# Fitting a helical minibinder to a phage tail tube protein

A glycine, the one residue without a side chain, sits just past a helix in our target, the phage tail tube protein from Oceanithermus sp. Around it, loops and strands present leucines, small polar groups and aspartates to a 71-residue minibinder.

Target sequence: MAVKADGNTKLEISTDLGTTWQAVPQPENLSFKGPLGTIDIRHLDSTALERIADLADASYDYTGYFVPGNATLAALRSANRQGTLIKVRLTGGDATNTETFTADALVTDYNLSAAAGGLQELSCTFSVSGAVT

Starting binder: SLRKEQFRLLRELPPKERRRKLEEMYRLQSRLLKKVQKMEESESRRQKIRNIKNRMREIERSLREVRKKES

Co-folded model of the target and the binder:
Amino acid sequence: MAVKADGNTKLEISTDLGTTWQAVPQPENLSFKGPLGTIDIRHLDSTALERIADLADASYDYTGYFVPGNATLAALRSANRQGTLIKVRLTGGDATNTETFTADALVTDYNLSAAAGGLQELSCTFSVSGAVT
Amino acid sequence: SLRKEQFRLLRELPPKERRRKLEEMYRLQSRLLKKVQKMEESESRRQKIRNIKNRMREIERSLREVRKKES
């Protein structure tokens, strides 16, 4: 059975070049897209984080439910509209081995769509540089 | 605006580090431009291309200024 992303997995952003960090609401899905394919990174461990750190010029796809009034989602919208650089920080691993991957990114897509039950679903794409922490 | 704030923060970096960051920003915008250019023709596509090119020109201006300070 595949282990899904949980409370040990964090996605954070910074709009001030790494000085302050904000948590993105828990992803429903998070996937990494490299030159040759897509990796589902909902189960981030040390091996997955090492693979991500080795890749250059890649992207992440985030999906989650839209949280009205959430400041971090508003910052993502602004970064997308203005084309500003942000930093993205993925934290994963287990209780013994916590690992963090940090990269510069653009928010290249920010899309809201209707979801079942009257909820809104947000999807974002992060185009990342291969620079490591 | 967020973009103005970003350029203000960039001025706080040492010139060598600021140049490297600006080059990275330019590379990411260039990658986005190539992606958008592959989209179907539309007003939205044209607007996105204009915006990206404007950002790239702004980064280029900043790069020229930082290179002067490195000399």
């Amino acid at each position: 059975m595949a282990v899904k992303a949980d409370g040990n997995t964090k996605l954070e952003i910074s709009t001030d070049l790494g000085t302050t960090w904000q948590a993105v609401p828990q992803p429903e899905n998070l996937s990494f897209k490299g030159p040759l394919g897509t990796i589902d990174i909902r189960h981030l461990d040390s091996t997955a984080l090492e693979r991500i750190a080795d890749l250059a010029d890649a992207s992440y796809d985030y999906t989650g439910y839209f949280v009205p009034g959430n400041a971090t989602l508003a910052a993502l919208r602004s970064a997308n509209r203005q084309g500003t650089l942000i930093k993205v920080r993925l934290t994963g691993g287990d209780a013994t081995n916590t690992e963090t991957f940090t990269a510069d990114a653009l928010v290249t897509d920010y899309n809201l769509s209707a979801a079942a039950g009257g909820l809104q679903e947000l999807s974002c794409t992060f185009s990342v540089s291969g620079a490591v922490t | 605006s967020l973009r103005k704030e970003q350029f203000r923060l960039l001025r706080e970096l040492p010139p060598k580090e600021r140049r490297r960051k600006l080059e990275e920003m330019y590379r990411l915008q260039s990658r986005l431009l190539k992606k958008v250019q592959k989209m179907e023709e539309s007003e939205s596509r044209r607007q996105k291309i204009r915006n990206i090119k404007n950002r790239m020109r702004e980064i280029e201006r900043s790069l020229r200024e930082v290179r002067k300070k490195e000399s």

All structures and outcomes here come from computation, and none is measured. Each variant changes the baseline, the best binder so far. Target residues are marked as such; all others belong to the binder.

## L2->R

Keep or toss this change to helix 1?

Result: Toss; predicted binding worsens greatly. L2 rests against target S78, A79 and T84, with a backbone hydrogen bond to target Q82. With arginine, the binder cannot be placed reliably, perhaps because its broad, charged tip fits poorly there.

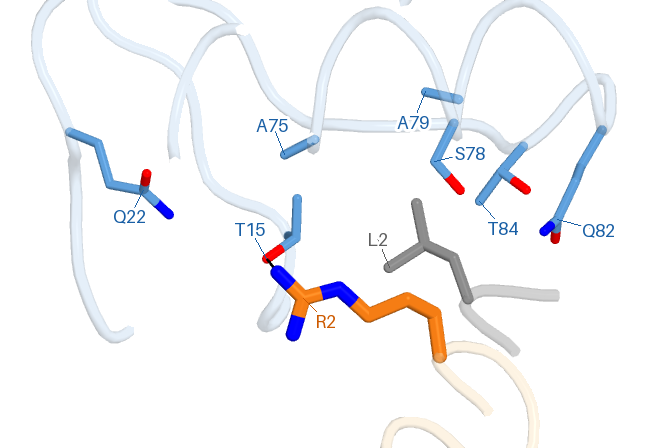
L2->R near target S78, A79 and T84, with the old side chain gray, the new orange and target residues blue. Each close-up shows one of several predicted models, with close polar atoms joined by dashes; the text counts only contacts that most of the models share.

## K21->I/E24->T

Better binder, worse binder, or equivalent?

Result: Better, as predicted, and both changes enter the baseline. On helix 2, K21 pairs with target D104 but lies near positive target K87, while E24 hydrogen-bonds to target S129 but crowds negative target D104. Now I21 grazes target L17 and L85, and T24 lies against target D104. Less repulsion may outweigh the lost bonds, though neither change is tested alone.

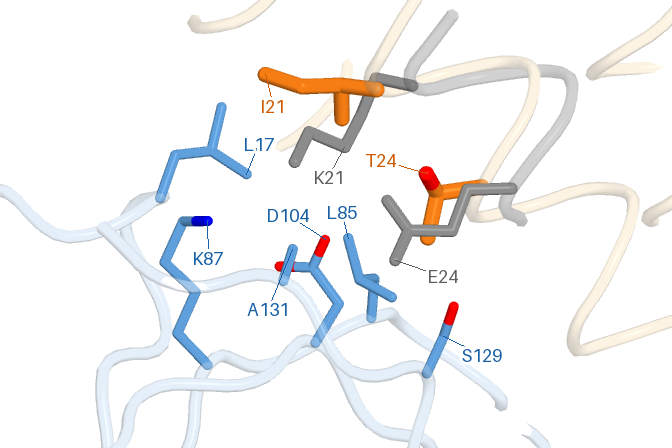
K21->I/E24->T near target L17, L85, K87 and D104.

## S44->K

Does this improve, impair, or maintain binding?

Result: It likely maintains predicted binding. Neither residue makes a lasting target contact from this spot on helix 3. S44 stays.

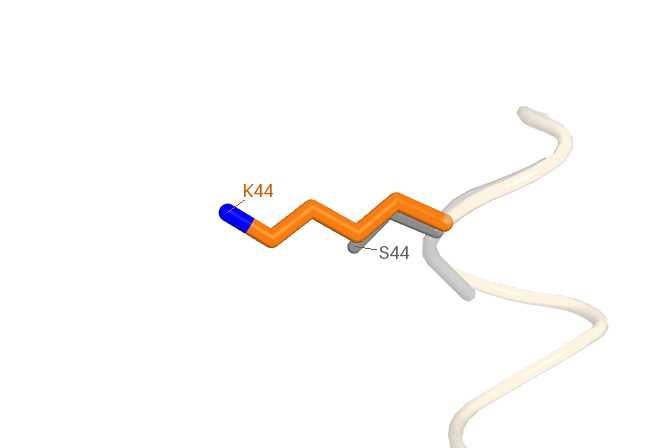
S44->K, with no target residue close enough to draw.

## T24->L/R31->Q

Keep or toss this pair?

Result: Toss; modelled binding worsens. Leucine preserves the contact with target D104. Glutamine, however, gives up R31's salt bridge to target D57 and hydrogen bonds to target S127 and the V128 backbone. That loss seems the likelier cause, but it is not isolated.

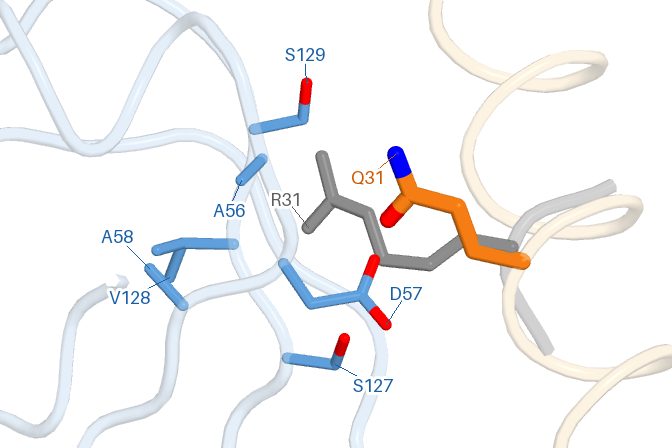
R31->Q near target D57, S127 and V128.

## L2->K/L13->E

Is this binder better, worse, or equivalent?

Result: Equivalent in predicted binding, so the baseline stands. K2 trades leucine's contacts for packing against target Q82, and loop residue 13 loses its faint touch on target L17. Elsewhere, R20 gains a salt bridge to target D104, which may compensate.

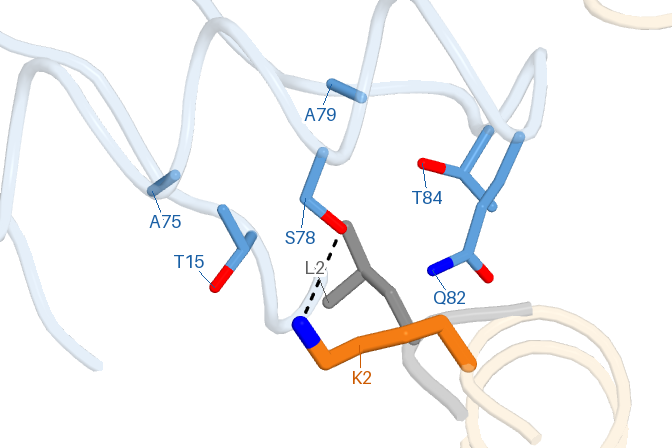
L2->K near target S78, A79 and Q82.

## L2->A/Q29->F

Would you expect improved, impaired, or maintained binding?

Result: Computed binding is likely maintained, and neither change is adopted. A2 retains the backbone bond to target Q82 but sheds leucine's packing. F29 replaces a hydrogen bond to the target G83 backbone with packing against target G83 and L106. Gains and losses may cancel.

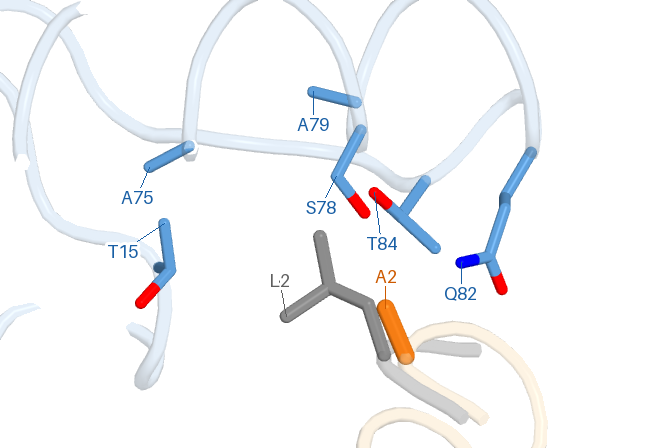
L2->A near target A79, Q82 and T84.

## Q6->M

Binding-wise, keep or toss?

Result: Keep; predicted binding improves, and M6 joins the baseline. From helix 1, Q6 touches target L17 and L85 and hydrogen-bonds to the latter's backbone. Methionine instead settles against target L17 and T84. A flexible, nonpolar chain apparently suits these loops well enough to repay the lost bond.

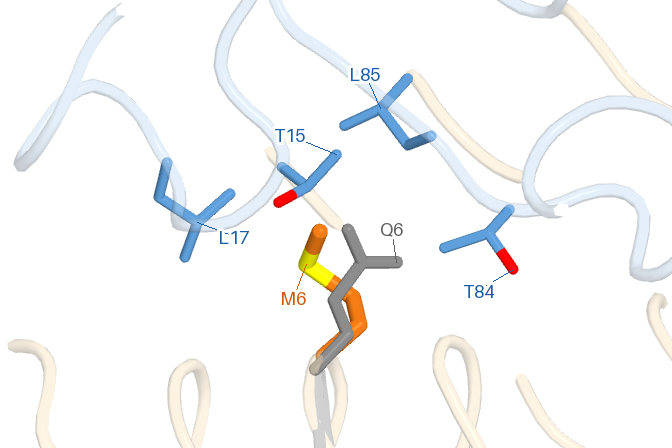
Q6->M near target L17, T84 and L85.

## M6->A

Does alanine make a better, worse, or equivalent binder?

Result: A much worse one, by prediction. No dependable bound arrangement emerges. A lone methyl group probably cannot reach target L17 and T84 as methionine does.

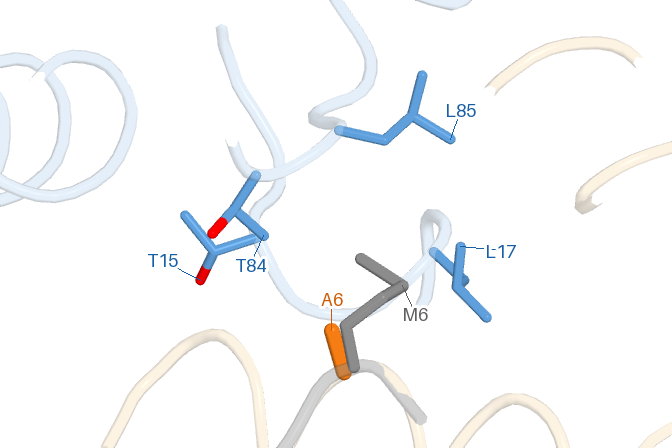
M6->A overlaid on the baseline pose, near target L17 and T84.

## L9->F

Will phenylalanine improve, impair, or maintain binding?

Result: It likely impairs predicted binding severely. L9, on helix 1, leans against target loop residue D16. The variant's placement is uncertain, so a poor fit for the larger, rigid ring is only an inference.

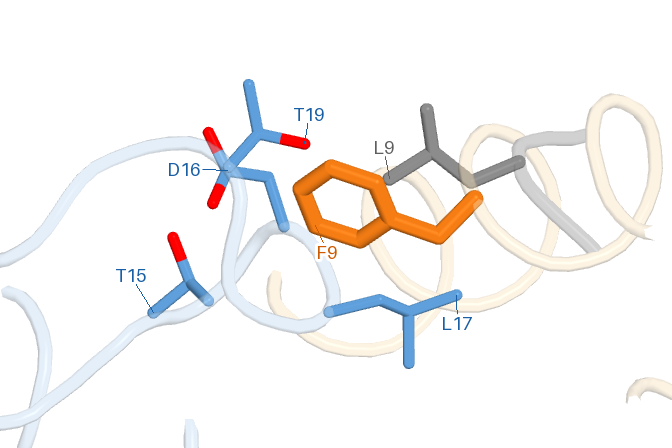
L9->F overlaid on the baseline pose, near target D16 and L17.

## R55->L

Keep or toss this change to helix 3?

Result: Toss; computed binding worsens. Leucine still touches target G83 but cannot donate arginine's hydrogen bond to the target Q82 backbone. This suggests that the exposed backbone favors a polar partner.

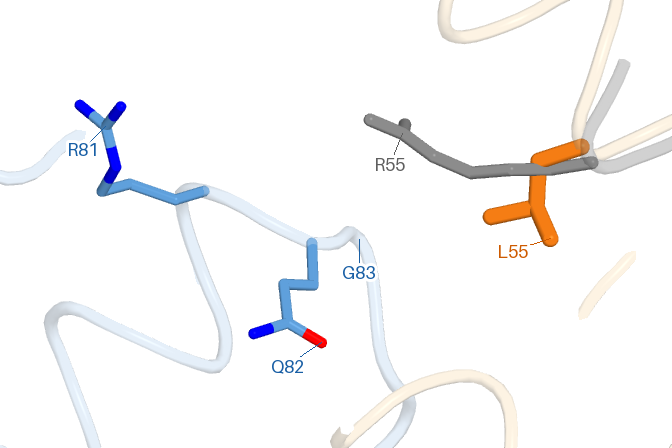
R55->L near target R81, Q82 and G83.

## M39->E

Better, worse, or equivalent with glutamate?

Result: Equivalent, as modelled, so M39 stays. Neither residue engages the target steadily from this loop. The baseline's salt bridge between R20 and target D104 disappears without evident cost.

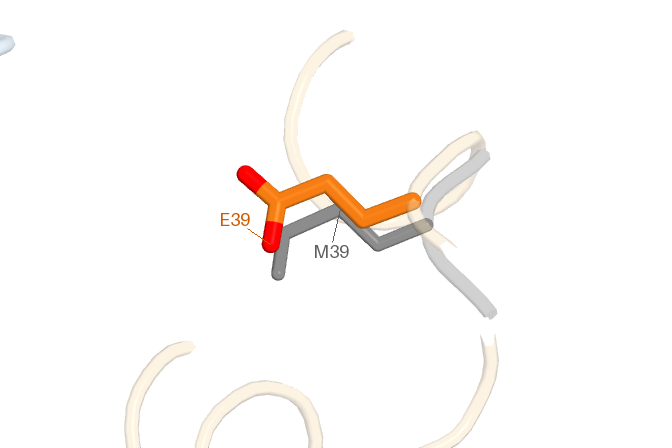
M39->E, with no target residue near enough to show.

## K35->A/R55->K

Does this pair improve, impair, or maintain binding?

Result: It likely impairs modelled binding greatly. The binder sits differently: K55 pairs with target D57, whereas R55 meets target Q82 and G83. A35 touches target T108, where K35 has no steady partner. Either change could drive the rearrangement.

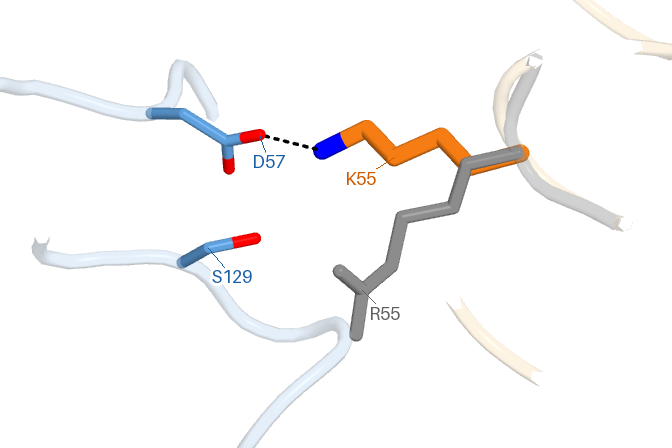
R55->K near target D57 and S129, with the old binder overlaid on the new pose.

## L9->R/L32->M

Would you keep or toss these changes?

Result: Toss; predicted binding worsens sharply. R9 still touches target D16 and M32 still touches target T108, just as the leucines do. The contacts do not explain the drop.

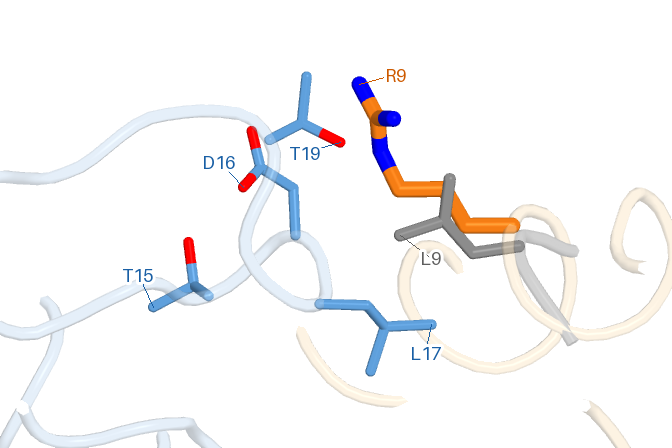
L9->R near target D16 and L17.

## R31->H/R55->Q

How does this binder compare: better, worse, or equivalent?

Result: It is predicted to be far worse. H31 loses arginine's links to target D57, S127 and V128. Q55 preserves the hydrogen bond to the target Q82 backbone but leaves target G83. Position 31 loses more, although both changes may contribute.

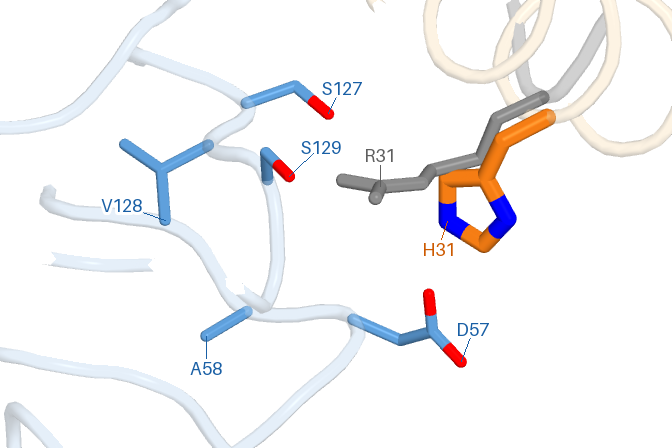
R31->H near target D57, S127 and V128.

## R31->N

Is binding improved, impaired, or maintained?

Result: Computed binding is likely much impaired. Asparagine hydrogen-bonds to target D57, but the salt bridge and the bonds to target S127 and V128 vanish. This change isolates position 31 and suggests that arginine's combination of charge and reach matters.

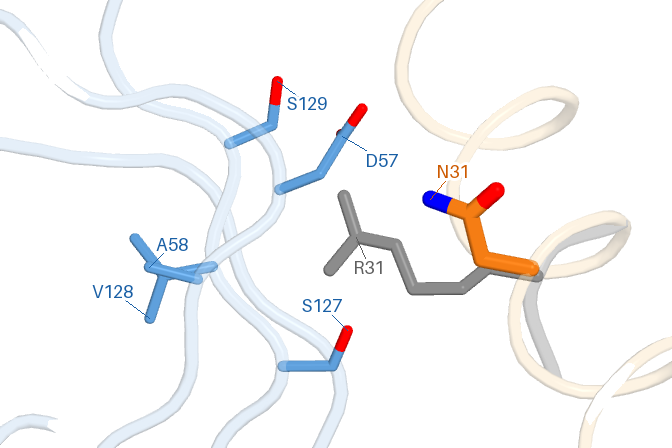
R31->N near target D57, S127 and V128.

## L2->F/I21->L

Keep or toss these nonpolar swaps?

Result: Toss; expected binding falls steeply. The binder shifts, F2 loses leucine's seat around target S78, A79 and T84, and L21 loses isoleucine's contact with target L17. R3's backbone also releases target Q82. The ring may be too bulky, but its effect cannot be separated from that of L21.

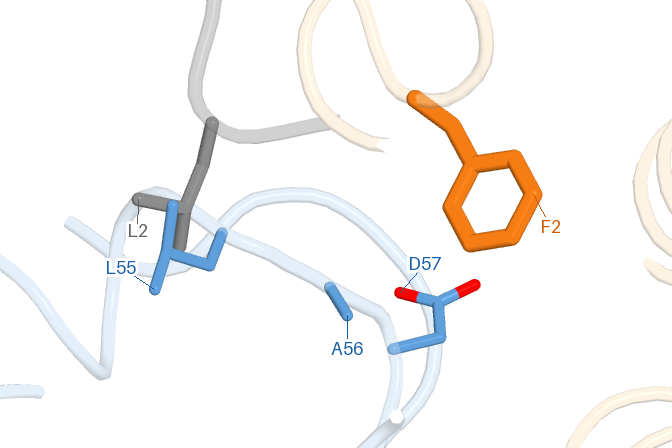
L2->F near target L55, A56 and D57, with the old binder overlaid on the new pose.

## R3->V/L9->F

Better binder, worse binder, or equivalent?

Result: Far worse in the prediction, with no trustworthy placement. In the baseline, R3 hydrogen-bonds to target Q82 and L9 meets target D16. Since L9->F alone has the same outcome, valine's effect remains unknown.

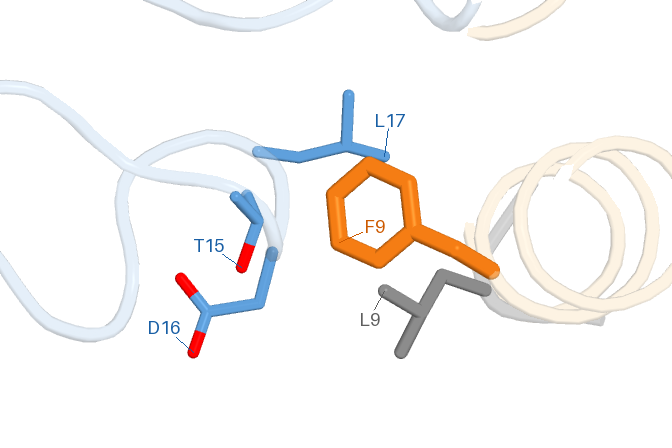
L9->F overlaid on the baseline pose, near target T15, D16 and L17.

## L13->A

Does trimming this loop residue improve, impair, or maintain binding?

Result: It likely impairs predicted binding greatly. Alanine loses only a glancing contact with target L17, one also lost without penalty in L2->K/L13->E. The contacts leave this result unexplained.

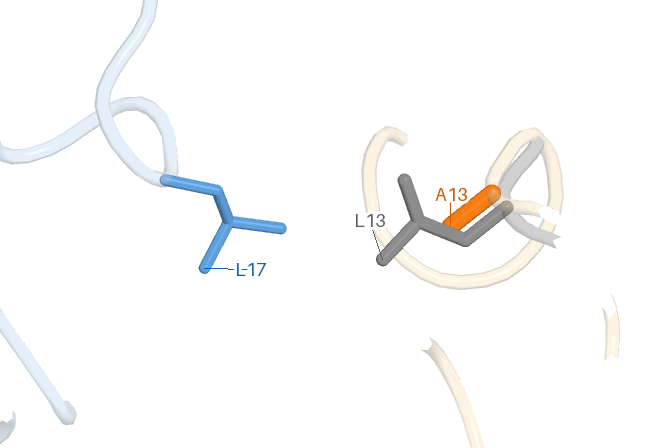
L13->A near target L17.

## What this target wants

The best design carries Q6->M/K21->I/E24->T. It is predicted to bind far better than the starting binder, with a confidently modelled interface.

Final sequence: SLRKEMFRLLRELPPKERRRILETMYRLQSRLLKKVQKMEESESRRQKIRNIKNRMREIERSLREVRKKES

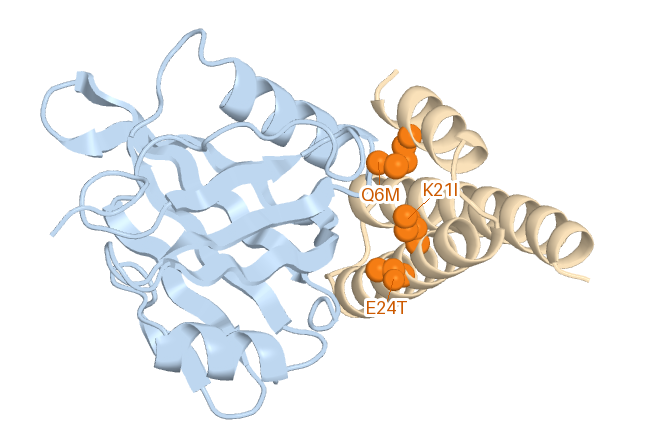
The final complex, with the target pale blue, the binder pale orange and side chains that differ from the start as orange spheres.

The predictions favor arginine at binder position 31, spanning target D57, S127 and V128, and at 55, meeting the backbone around target Q82 and G83. On helix 1, they favor a long, flexible nonpolar residue at 6 against target L17 and T84, and leucine at 9 beside target D16. Leucine also suits position 2, though lysine and alanine are tolerated in paired changes.

On helix 2, the uncharged pair I21 and T24 is preferred near target L17 and D104. M25, L28 and L32 cover target L85, L106 and T108, respectively, but none is tested alone.

The predictions argue against shortening residues 6 or 13 to alanine, replacing R31 with a shorter polar residue, or placing arginine at 2, phenylalanine at 9 or leucine at 55.